# Mutating a nanobody against SpoIIID

The target is the sporulation transcriptional regulator SpoIIID.

Target sequence: MKDYIEERVIEISNYIIETGATVRDAAKVFKVSKSTVHKDVSERLLKINPTLWKEVKKVLEQNKAERHIRGGRATRNKYKAKRQEEINRIKAE

Starting nanobody, numbered sequentially along its chain: QVQLQESGGGLVQPGGSLRLSCAASGFSISSHSMYWVRQAPEKGLEWVSTIYYRVDPPYYKDSVKGRFTVSRDNAKNTLYLQMNSLKPEDAAQYYCAKEVIILRYGTALADSRGQGTQVTVSS

The two are predicted to dock like this:
């Protein structure tokens, strides 16, 4: 049986993967603290689903790298565009 | 006992519309995020949309954004998917689900789902 915290961890993780959101974006959206989001997608998610944890970590590390160059909004747009290109390549195979 | 029952599928022409329903029992849809996923023949399960119980607005796969609208009626404990401007690539068995893990490239894992409802788009 999954508890409420496990459900929240999965929901936040899905949101980050779907949208390319930052920890700060997710905290605002889910109305929890940034530290809560960080704990959810790091130590909690790792225990629940290590594969999903790796996927979320990739998104968050890309957001961090893009922030040094450009704004976070631009990072989300690039993530969505790259994701769609990858999907199109896989379907063409 | 948790149960989900999809309905409202059918045969439509390209450009047509359908409204899918998902009647839930054994839990309250107002307390959970709910998902629509779909599966075309010989394909994996694909994420379509999410309605988050803590978050507005709902979120959609890019290829259906602007054409599909998810909503819920908490009093009837029912989830809806309004599908407009249907295309042949939308043809699939559609499922609602309570617990979904979304992976990169749009693949979905959904253990708790109904039996689904078929959407067919004739050319």
């Amino acid at each position: 049986m999954k508890d409420y915290i496990e459900e929240r961890v999965i929901e936040i993780s899905n949101y980050i993967i779907e949208t390319g959101a930052t920890v700060r974006d997710a905290a605002k959206v889910f109305k929890v603290s940034k530290s809560t989001v960080h704990k959810d997608v790091s130590e909690r998610l790792l225990k629940i689903n290590p594969t999903l944890w790796k996927e979320v970590k990739k998104v968050l590390e890309q957001n961090k790298a893009e922030r040094h160059i450009r704004g976070g909004r631009a990072t989300r747009n690039k993530y969505k565009a790259k994701r769609q290109e990858e999907i199109n390549r896989i379907k063409a195979e | 006992q948790v149960q989900l029952q999809e309905s409202g599928g059918g045969l439509v022409q390209p450009g047509g519309s359908l409204r899918l329903s998902c009647a839930a029992s054994g839990f309250s849809i107002s307390s959970h995020s709910m998902y629509w996923v779909r599966q075309a023949p010989e394909k994996g399960l694909e994420w379509v949309s999410t309605i988050y119980y803590r978050v507005d607005p709902p979120y959609y796969k890019d290829s259906v954004k602007g054409r599909f609208t998810v909503s819920r009626d908490n009093a009837k404990n029912t989830l809806y998917l309004q599908m407009n401007s249907l295309k042949p690539e939308d043809a699939a068995q559609y499922y609602c689900a309570k617990e979904v893990i979304i992976l990169r490239y749009g693949t979905a894992l959904a253990d708790s789902r109904g039996q689904g409802t078929q959407v067919t788009v004739s050319s």

All structures and binding outcomes here are a model's in silico predictions, not measurements.

## Round 1: Ile101Glu

Ile101 in the nanobody's CDR3 rests against the target's Ile10 and Leu52. What happens when it becomes glutamate?

Result: The variant is predicted to bind more weakly, so the starting design remains the current lead. The model cannot place it reliably on the target. A likely reason is the cost of burying a charge against two hydrophobic side chains.

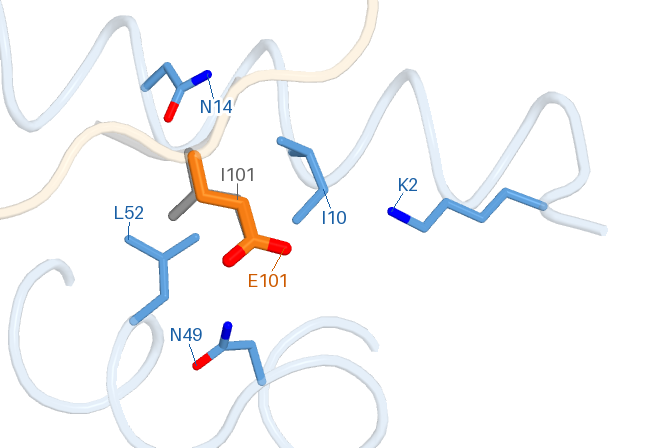
Ile101Glu overlaid on the earlier pose, with the old side chain gray, the new one orange, and target residues including Ile10 and Leu52 blue. Dashes in these pictures mark polar contacts in a single prediction; some don't hold up in repeat predictions, and the text doesn't count them.

## Round 2: Tyr105Glu

Tyr105 in CDR3 lies along a target helix, touching Glu86, Ile87 and Ile90. How does glutamate compare here?

Result: Predicted affinity is about the same, and the mutation is not kept. Glu105 makes no lasting contact with the target, which suggests that the ring contributes little in this design.

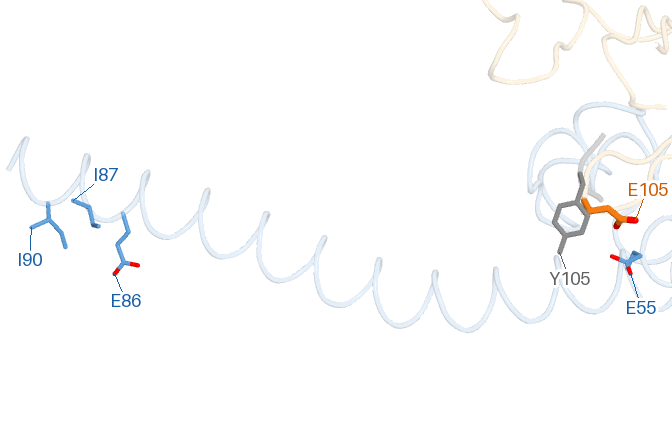
Tyr105Glu beside the target's Glu86, Ile87 and Ile90.

## Round 3: Arg54Glu

Arg54 in CDR2 forms a salt bridge with the target's Glu11, hydrogen bonds to its Tyr4, and leans on both Tyr4 and Arg8. What does reversing the charge do?

Result: Arg54Glu is predicted to diminish binding and is dropped. No dependable binding arrangement emerges, plausibly because the new carboxylate repels the target's Glu11.

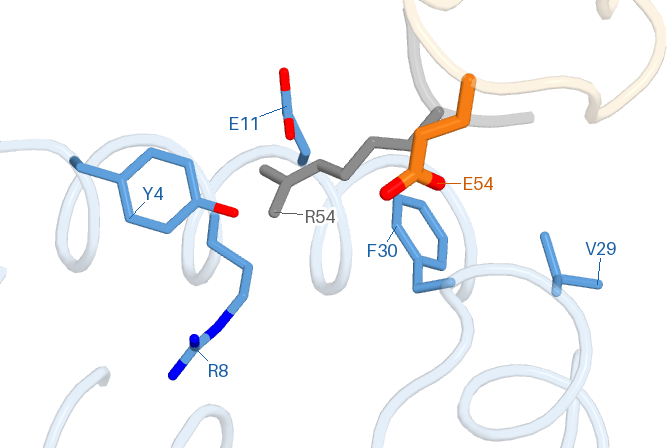
Arg54Glu overlaid on the earlier pose, near the target's Tyr4, Arg8 and Glu11.

## Round 4: Arg54Lys

What if the same arginine, with its contacts to the target's Tyr4, Arg8 and Glu11, becomes lysine and stays positive?

Result: Predicted binding is essentially unchanged, and the current lead keeps arginine. Lys54 finds no stable partner, while the nanobody's Tyr52 and Tyr59 gain contacts with the target's Tyr15. Arginine's particular contacts thus seem replaceable, and the trouble with glutamate was probably its negative charge.

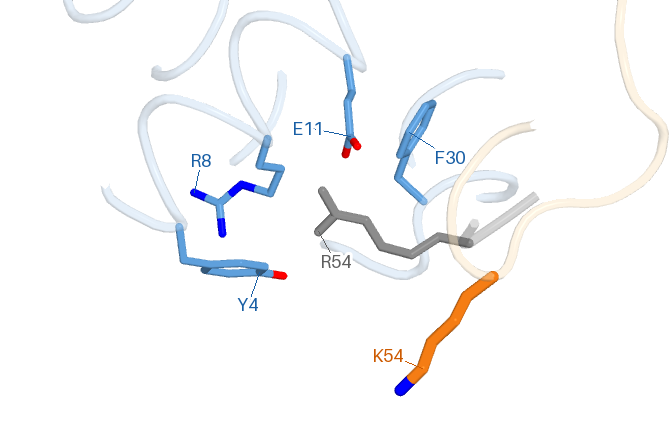
Arg54Lys with the target's Tyr4, Arg8, Glu11 and Phe30.

## Round 5: His32Ser, Tyr53Val and Tyr105Gly

His32 in CDR1 grazes the target's Glu7, Tyr53 in CDR2 grazes its Tyr4 and Glu11, and Tyr105 in CDR3 meets its Glu86, Ile87 and Ile90. What follows from shrinking all three?

Result: The variant performs about as well as the current lead in silico and is not adopted. The nanobody shifts, with its Val53 backbone hydrogen bonding to the target's Glu11 and its Arg104 reaching the target's Val59. Ser32 and Gly105 have no regular partners. The three rings may matter little here, or the new contacts may offset their loss.

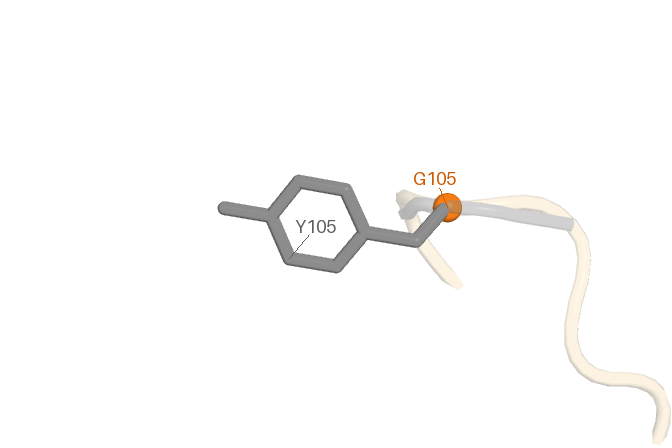
Tyr105Gly with the old binder overlaid on the new pose and no target residue close enough to draw.

## Round 6: Val100Ser

Val100 in CDR3 makes a backbone hydrogen bond with the target's Asn14. How does a small polar side chain fare in its place?

Result: Predicted affinity is lower, and valine stays. The model finds no convincing complex. Since serine has the same backbone, the contacts do not explain the loss; branched valine may help hold the loop in shape.

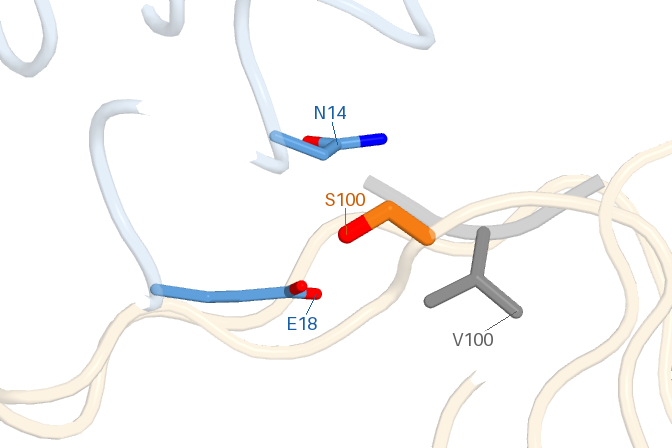
Val100Ser near the target's Asn14 and Glu18.

## Round 7: Arg54Pro, Ile101Leu and Arg104Tyr

The nanobody's Arg54 engages the target's Tyr4, Arg8 and Glu11, and its Ile101 touches the target's Ile10 and Leu52. Arg104 in CDR3 forms a salt bridge with the target's Glu55 but sits near the target's positive Lys58. What do proline, leucine and tyrosine do together?

Result: The combination underperforms in silico and is set aside. Its placement is too uncertain to read contacts from. Proline could distort CDR2, or leucine could fit less well than isoleucine, but this round cannot single out any of the three mutations.

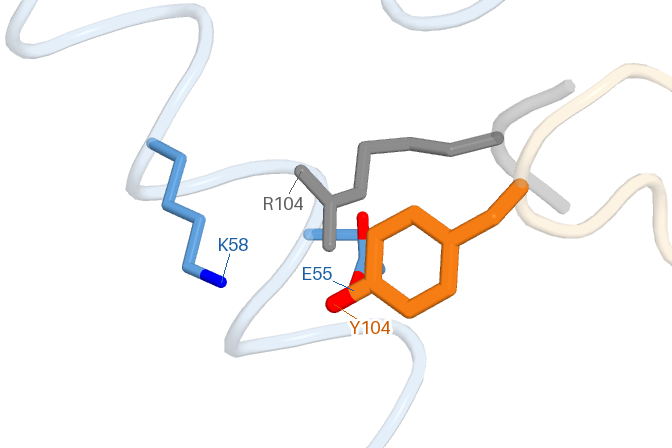
Arg104Tyr overlaid on the earlier pose, beside the target's Glu55 and Lys58.

## Round 8: Arg104Tyr

What does Arg104Tyr do alone, removing both the salt bridge to the target's Glu55 and the positive charge near its Lys58?

Result: This variant is predicted to bind more tightly and becomes the current lead. Tyr104 nestles among the target's Glu55, Tyr79, Arg83 and Glu86, with backbone hydrogen bonds to Glu55 and Arg83 and another hydrogen bond to Glu86. A neutral ring bridging these helical stretches appears to be worth more than the salt bridge. The loss in round 7 therefore probably involves Arg54Pro, Ile101Leu or both.

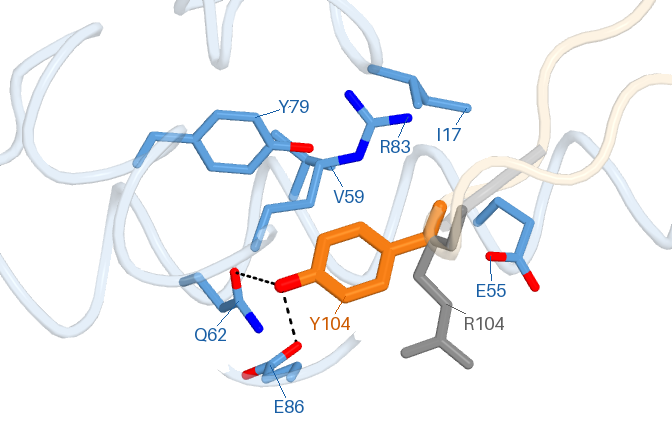
Arg104Tyr among the target's Glu55, Tyr79, Arg83 and Glu86.

## Round 9: Leu103Tyr, Tyr104Pro and Tyr105Gly

In CDR3, Leu103 only brushes the target's Ile17, Thr51, Glu55 and Arg83. Its neighbor Tyr104 spans the target's Glu55, Tyr79, Arg83 and Glu86, and Tyr105 now rests on the target's Ile90. What comes of rewriting this whole stretch?

Result: Predicted affinity hardly moves, and the current lead stands. Tyr103 hydrogen bonds to the target's Asn49 and touches its Leu52, Pro104 meets the target's Ile17 and Glu55, and Gly105 has no steady partner. Gains at position 103 may balance losses at the other two.

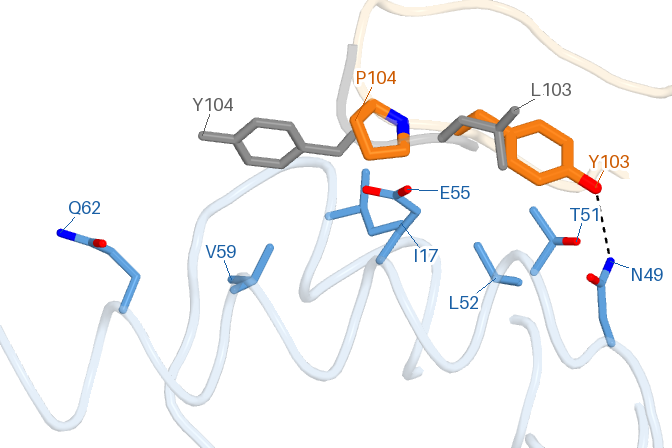
Leu103Tyr and Tyr104Pro with the target's Ile17, Asn49, Leu52 and Glu55.

## Round 10: Tyr105Gly

The nanobody's Tyr105 lies against the target's Ile90. What is the effect of removing just this side chain?

Result: The variant is expected to be a weaker binder and is not kept. Gly105 merely skims the target's Arg83 and Ile87. The nanobody also loses the backbone hydrogen bond from its Tyr104 to the target's Arg83, and the bond from its Tyr59 to the target's Lys80. In this setting, flexible glycine may loosen the neighboring Tyr104.

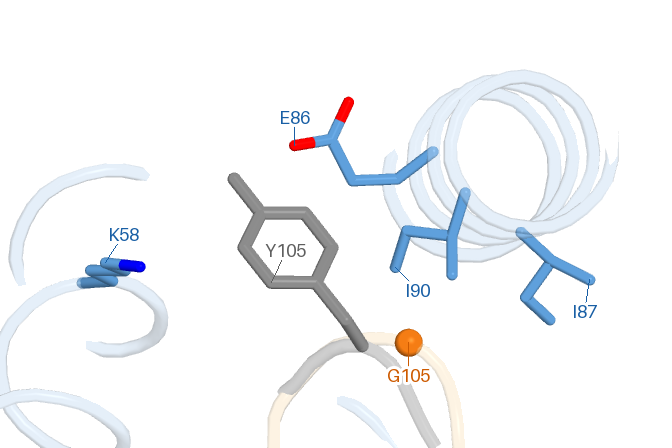
Tyr105Gly near the target's Glu86, Ile87 and Ile90.

## Round 11: Leu103Tyr

The nanobody's Leu103 has only glancing contact with the target's Ile17, Thr51, Glu55 and Arg83. How does tyrosine do here as the sole mutation?

Result: Leu103Tyr is predicted to boost binding greatly, and it joins Arg104Tyr in the current lead. The ring lies against the target's Thr51, Leu52 and Glu55, with a hydrogen bond to its Asn49 and a backbone bond to its Arg83. Tyrosine probably fills space that leucine leaves open while reaching a polar partner. This supports the idea that the accompanying mutations mask its benefit in round 9.

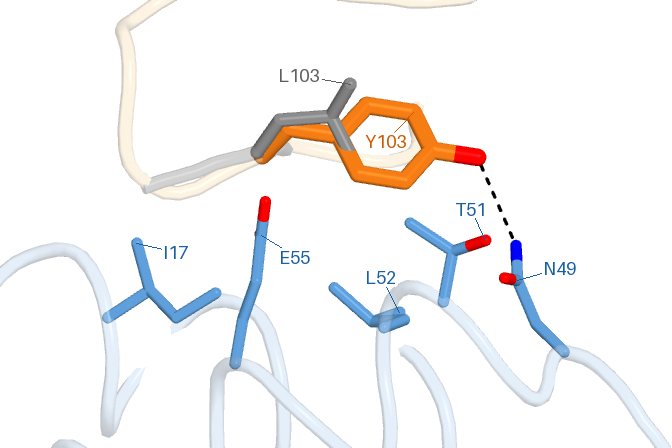
Leu103Tyr with the target's Asn49, Thr51, Leu52 and Glu55.

## Round 12: Ile102Trp

Ile102 in CDR3 sits against the target's Asn14 and Glu18 and makes a backbone hydrogen bond to that asparagine. What does the larger tryptophan do here?

Result: Predicted affinity is far lower, so isoleucine is retained. The model no longer settles on a bound arrangement. The indole is likely too bulky for a spot where the loop runs close to the target helix.

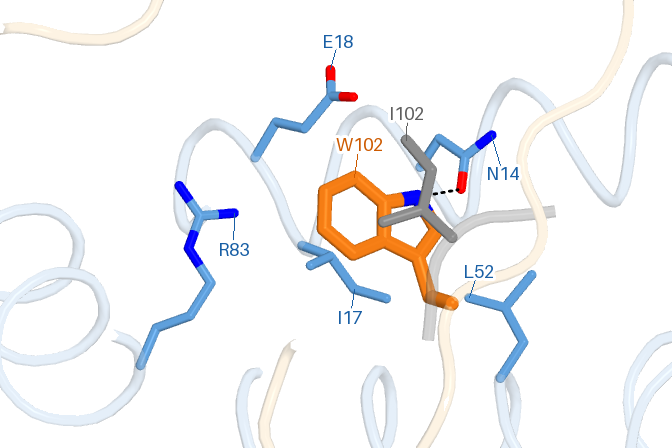
Ile102Trp beside the target's Asn14, Ile17 and Glu18.

## Round 13: Val55Ala

Val55 in CDR2 makes a hydrophobic contact with the target's Val29. What happens when it is trimmed to alanine?

Result: The variant is predicted to bind far more weakly and is discarded. Ala55 touches the target's Phe30 instead, and the nanobody shifts. Despite some new CDR2 contacts, its His32 loses a hydrogen bond to the target's Glu7, and its Tyr103 parts from the target's Asn49 and Leu52. Valine may act as a spacer that keeps distant contacts aligned.

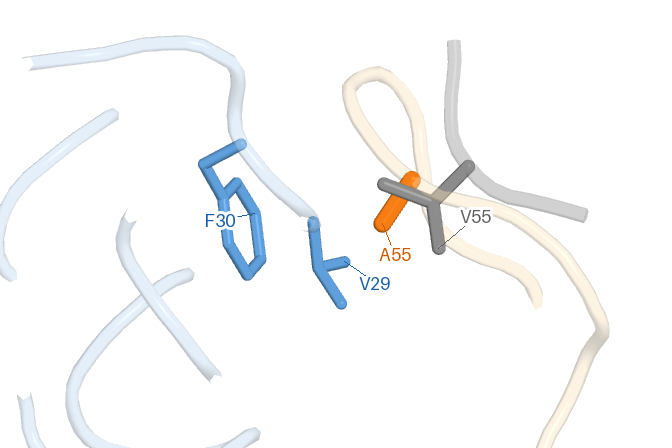
Val55Ala with the target's Val29 and Phe30.

## Round 14: Asp111His

Asp111, late in CDR3, has no persistent contact with the target. How does histidine compare?

Result: There is no appreciable change in predicted binding, and aspartate stays. His111 also leaves the target alone, so this position probably lies outside the working interface.

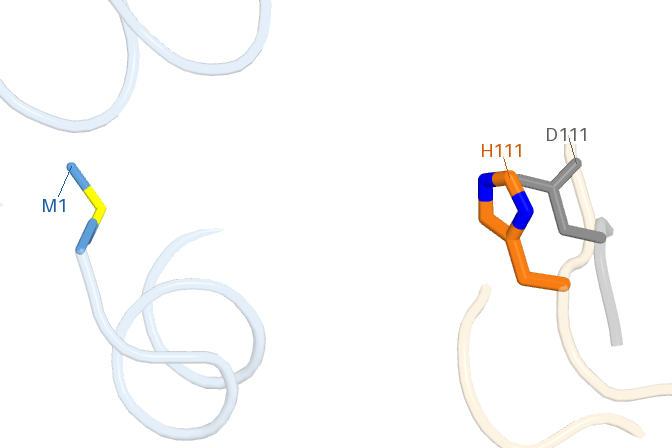
Asp111His with the target's Met1.

## Round 15: Glu99Asn, Tyr105Gly and Ala108Val

Within CDR3, Glu99 touches the target's Met1, Tyr105 rests on the target's Glu86 and Ile90, and Ala108 has no regular target partner. What is the combined effect of asparagine, glycine and valine?

Result: The variant outperforms the current lead in silico, and all three mutations are carried forward. Asn99 grazes the target's Glu7, Gly105 skims its Ile87 and Ile90, and Val108 makes no lasting contact. The nanobody's Tyr59 gains a hydrogen bond to the target's Tyr15, while its Tyr104 loses one to the target's Glu86.

Removing a negative charge near the target's Glu7 may help, but neither Glu99Asn nor Ala108Val is tested alone. Since Tyr105Gly by itself underperforms in round 10, it may simply be tolerated here.

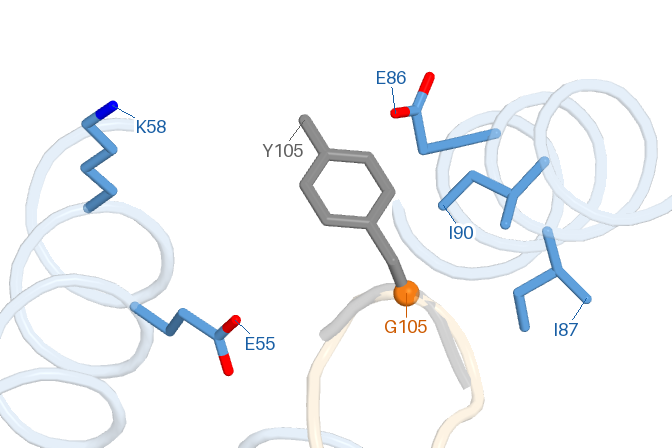
Tyr105Gly beside the target's Glu86, Ile87 and Ile90.

## Round 16: Tyr53Arg, Tyr103Leu and Val108Ala

Tyr53 in CDR2 and Val108 in CDR3 have no stable target contacts, whereas Tyr103 engages the target's Asn49, Thr51, Leu52, Glu55 and Arg83. What if position 53 becomes arginine and the other two revert to their starting residues?

Result: This is expected to be a much weaker binder, and the current lead is unchanged. The nanobody shifts and Arg53 forms a salt bridge with the target's Glu11, but Leu103 only brushes the target's Ile17 and Thr51. The nanobody's Tyr104 also loses touch with the target's Tyr79. Given round 11, losing Tyr103 is the likeliest cause, though the other mutations may contribute.

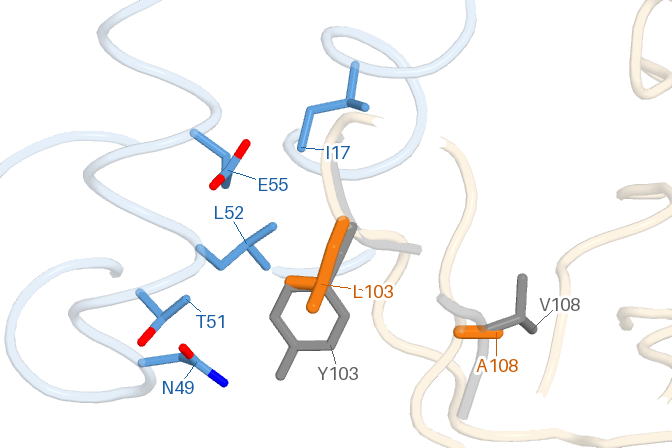
Tyr103Leu and Val108Ala, with target residues including Asn49, Thr51 and Leu52.

## Round 17: Tyr35Asn, Tyr104Lys and Gly106Tyr

Tyr35 in CDR1 hydrogen bonds to the target's Asn14. In CDR3, Tyr104 sits among the target's Glu55, Val59, Tyr79, Arg83 and Glu86, and Gly106 lightly touches the target's Arg83 and Ile87. How do asparagine, lysine and tyrosine fare in these places?

Result: The mutations are predicted to diminish binding sharply, and none is kept. The model yields no trustworthy complex. Asparagine may fall short of the target's Asn14, lysine lacks the ring's broad surface, and tyrosine may crowd position 106, but these effects cannot be separated.

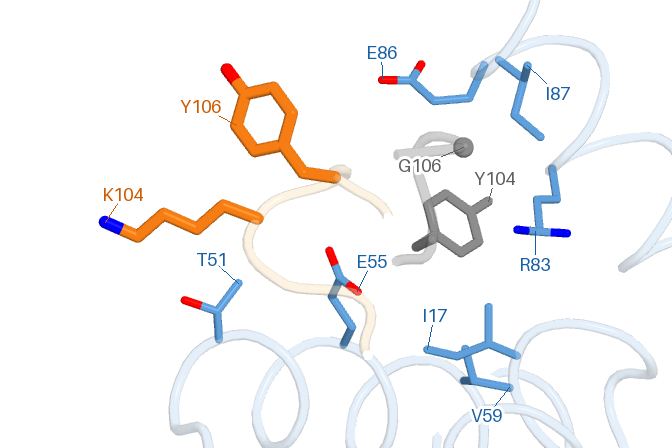
Tyr104Lys and Gly106Tyr overlaid on the earlier pose, near the target's Glu55, Val59, Arg83 and Ile87.

## What the predictions favor for SpoIIID

The best design overall comes from round 15 and carries Glu99Asn, Leu103Tyr, Arg104Tyr, Tyr105Gly and Ala108Val. It is predicted to bind far more tightly than the starting nanobody, with a confidently modelled interface.

Final sequence: QVQLQESGGGLVQPGGSLRLSCAASGFSISSHSMYWVRQAPEKGLEWVSTIYYRVDPPYYKDSVKGRFTVSRDNAKNTLYLQMNSLKPEDAAQYYCAKNVIIYYGGTVLADSRGQGTQVTVSS

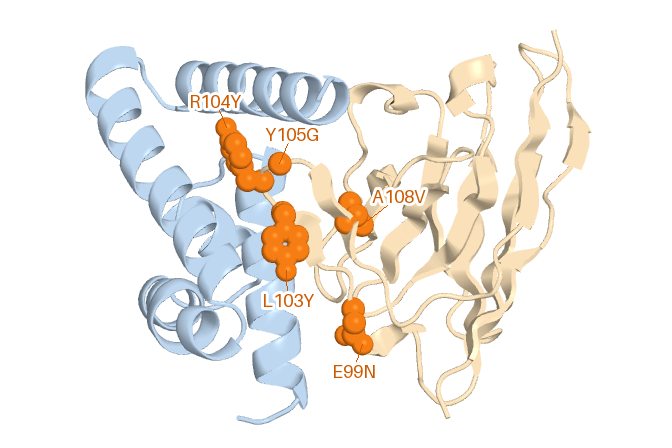
The final complex, with the target pale blue, the nanobody pale orange, and side chains that differ from the start as orange spheres.

The predictions favor an interface carried by nanobody positions 100 to 104. Tyrosines at 103 and 104 each improve predicted binding as single mutations: the first reaches the target's Asn49, Thr51 and Leu52, and the second bridges its Glu55 and Val59 to its Tyr79, Arg83 and Glu86. Just before them, the branched hydrophobic Val100, Ile101 and Ile102 hold the loop against the target's Asn14, Glu18 and Leu52.

In CDR2, valine at 55 is favored against the target's Val29 and Phe30. The modelled interface also uses hydrogen bonds from the nanobody's His32, Ser33, Tyr35 and Tyr59 to the target's Glu7, Glu11, Asn14 and Tyr15, respectively, though none is tested alone. A neutral residue at nanobody position 99 may help, position 54 accepts lysine, and position 111 accepts histidine. The effect of glycine at 105 is unfavorable alone but can be absorbed alongside other mutations.

On the nanobody, the predictions argue against negative charge at 54 or 101, serine at 100, tryptophan's bulk at 102, shrinking Val55, and giving up the tyrosine at either 103 or 104.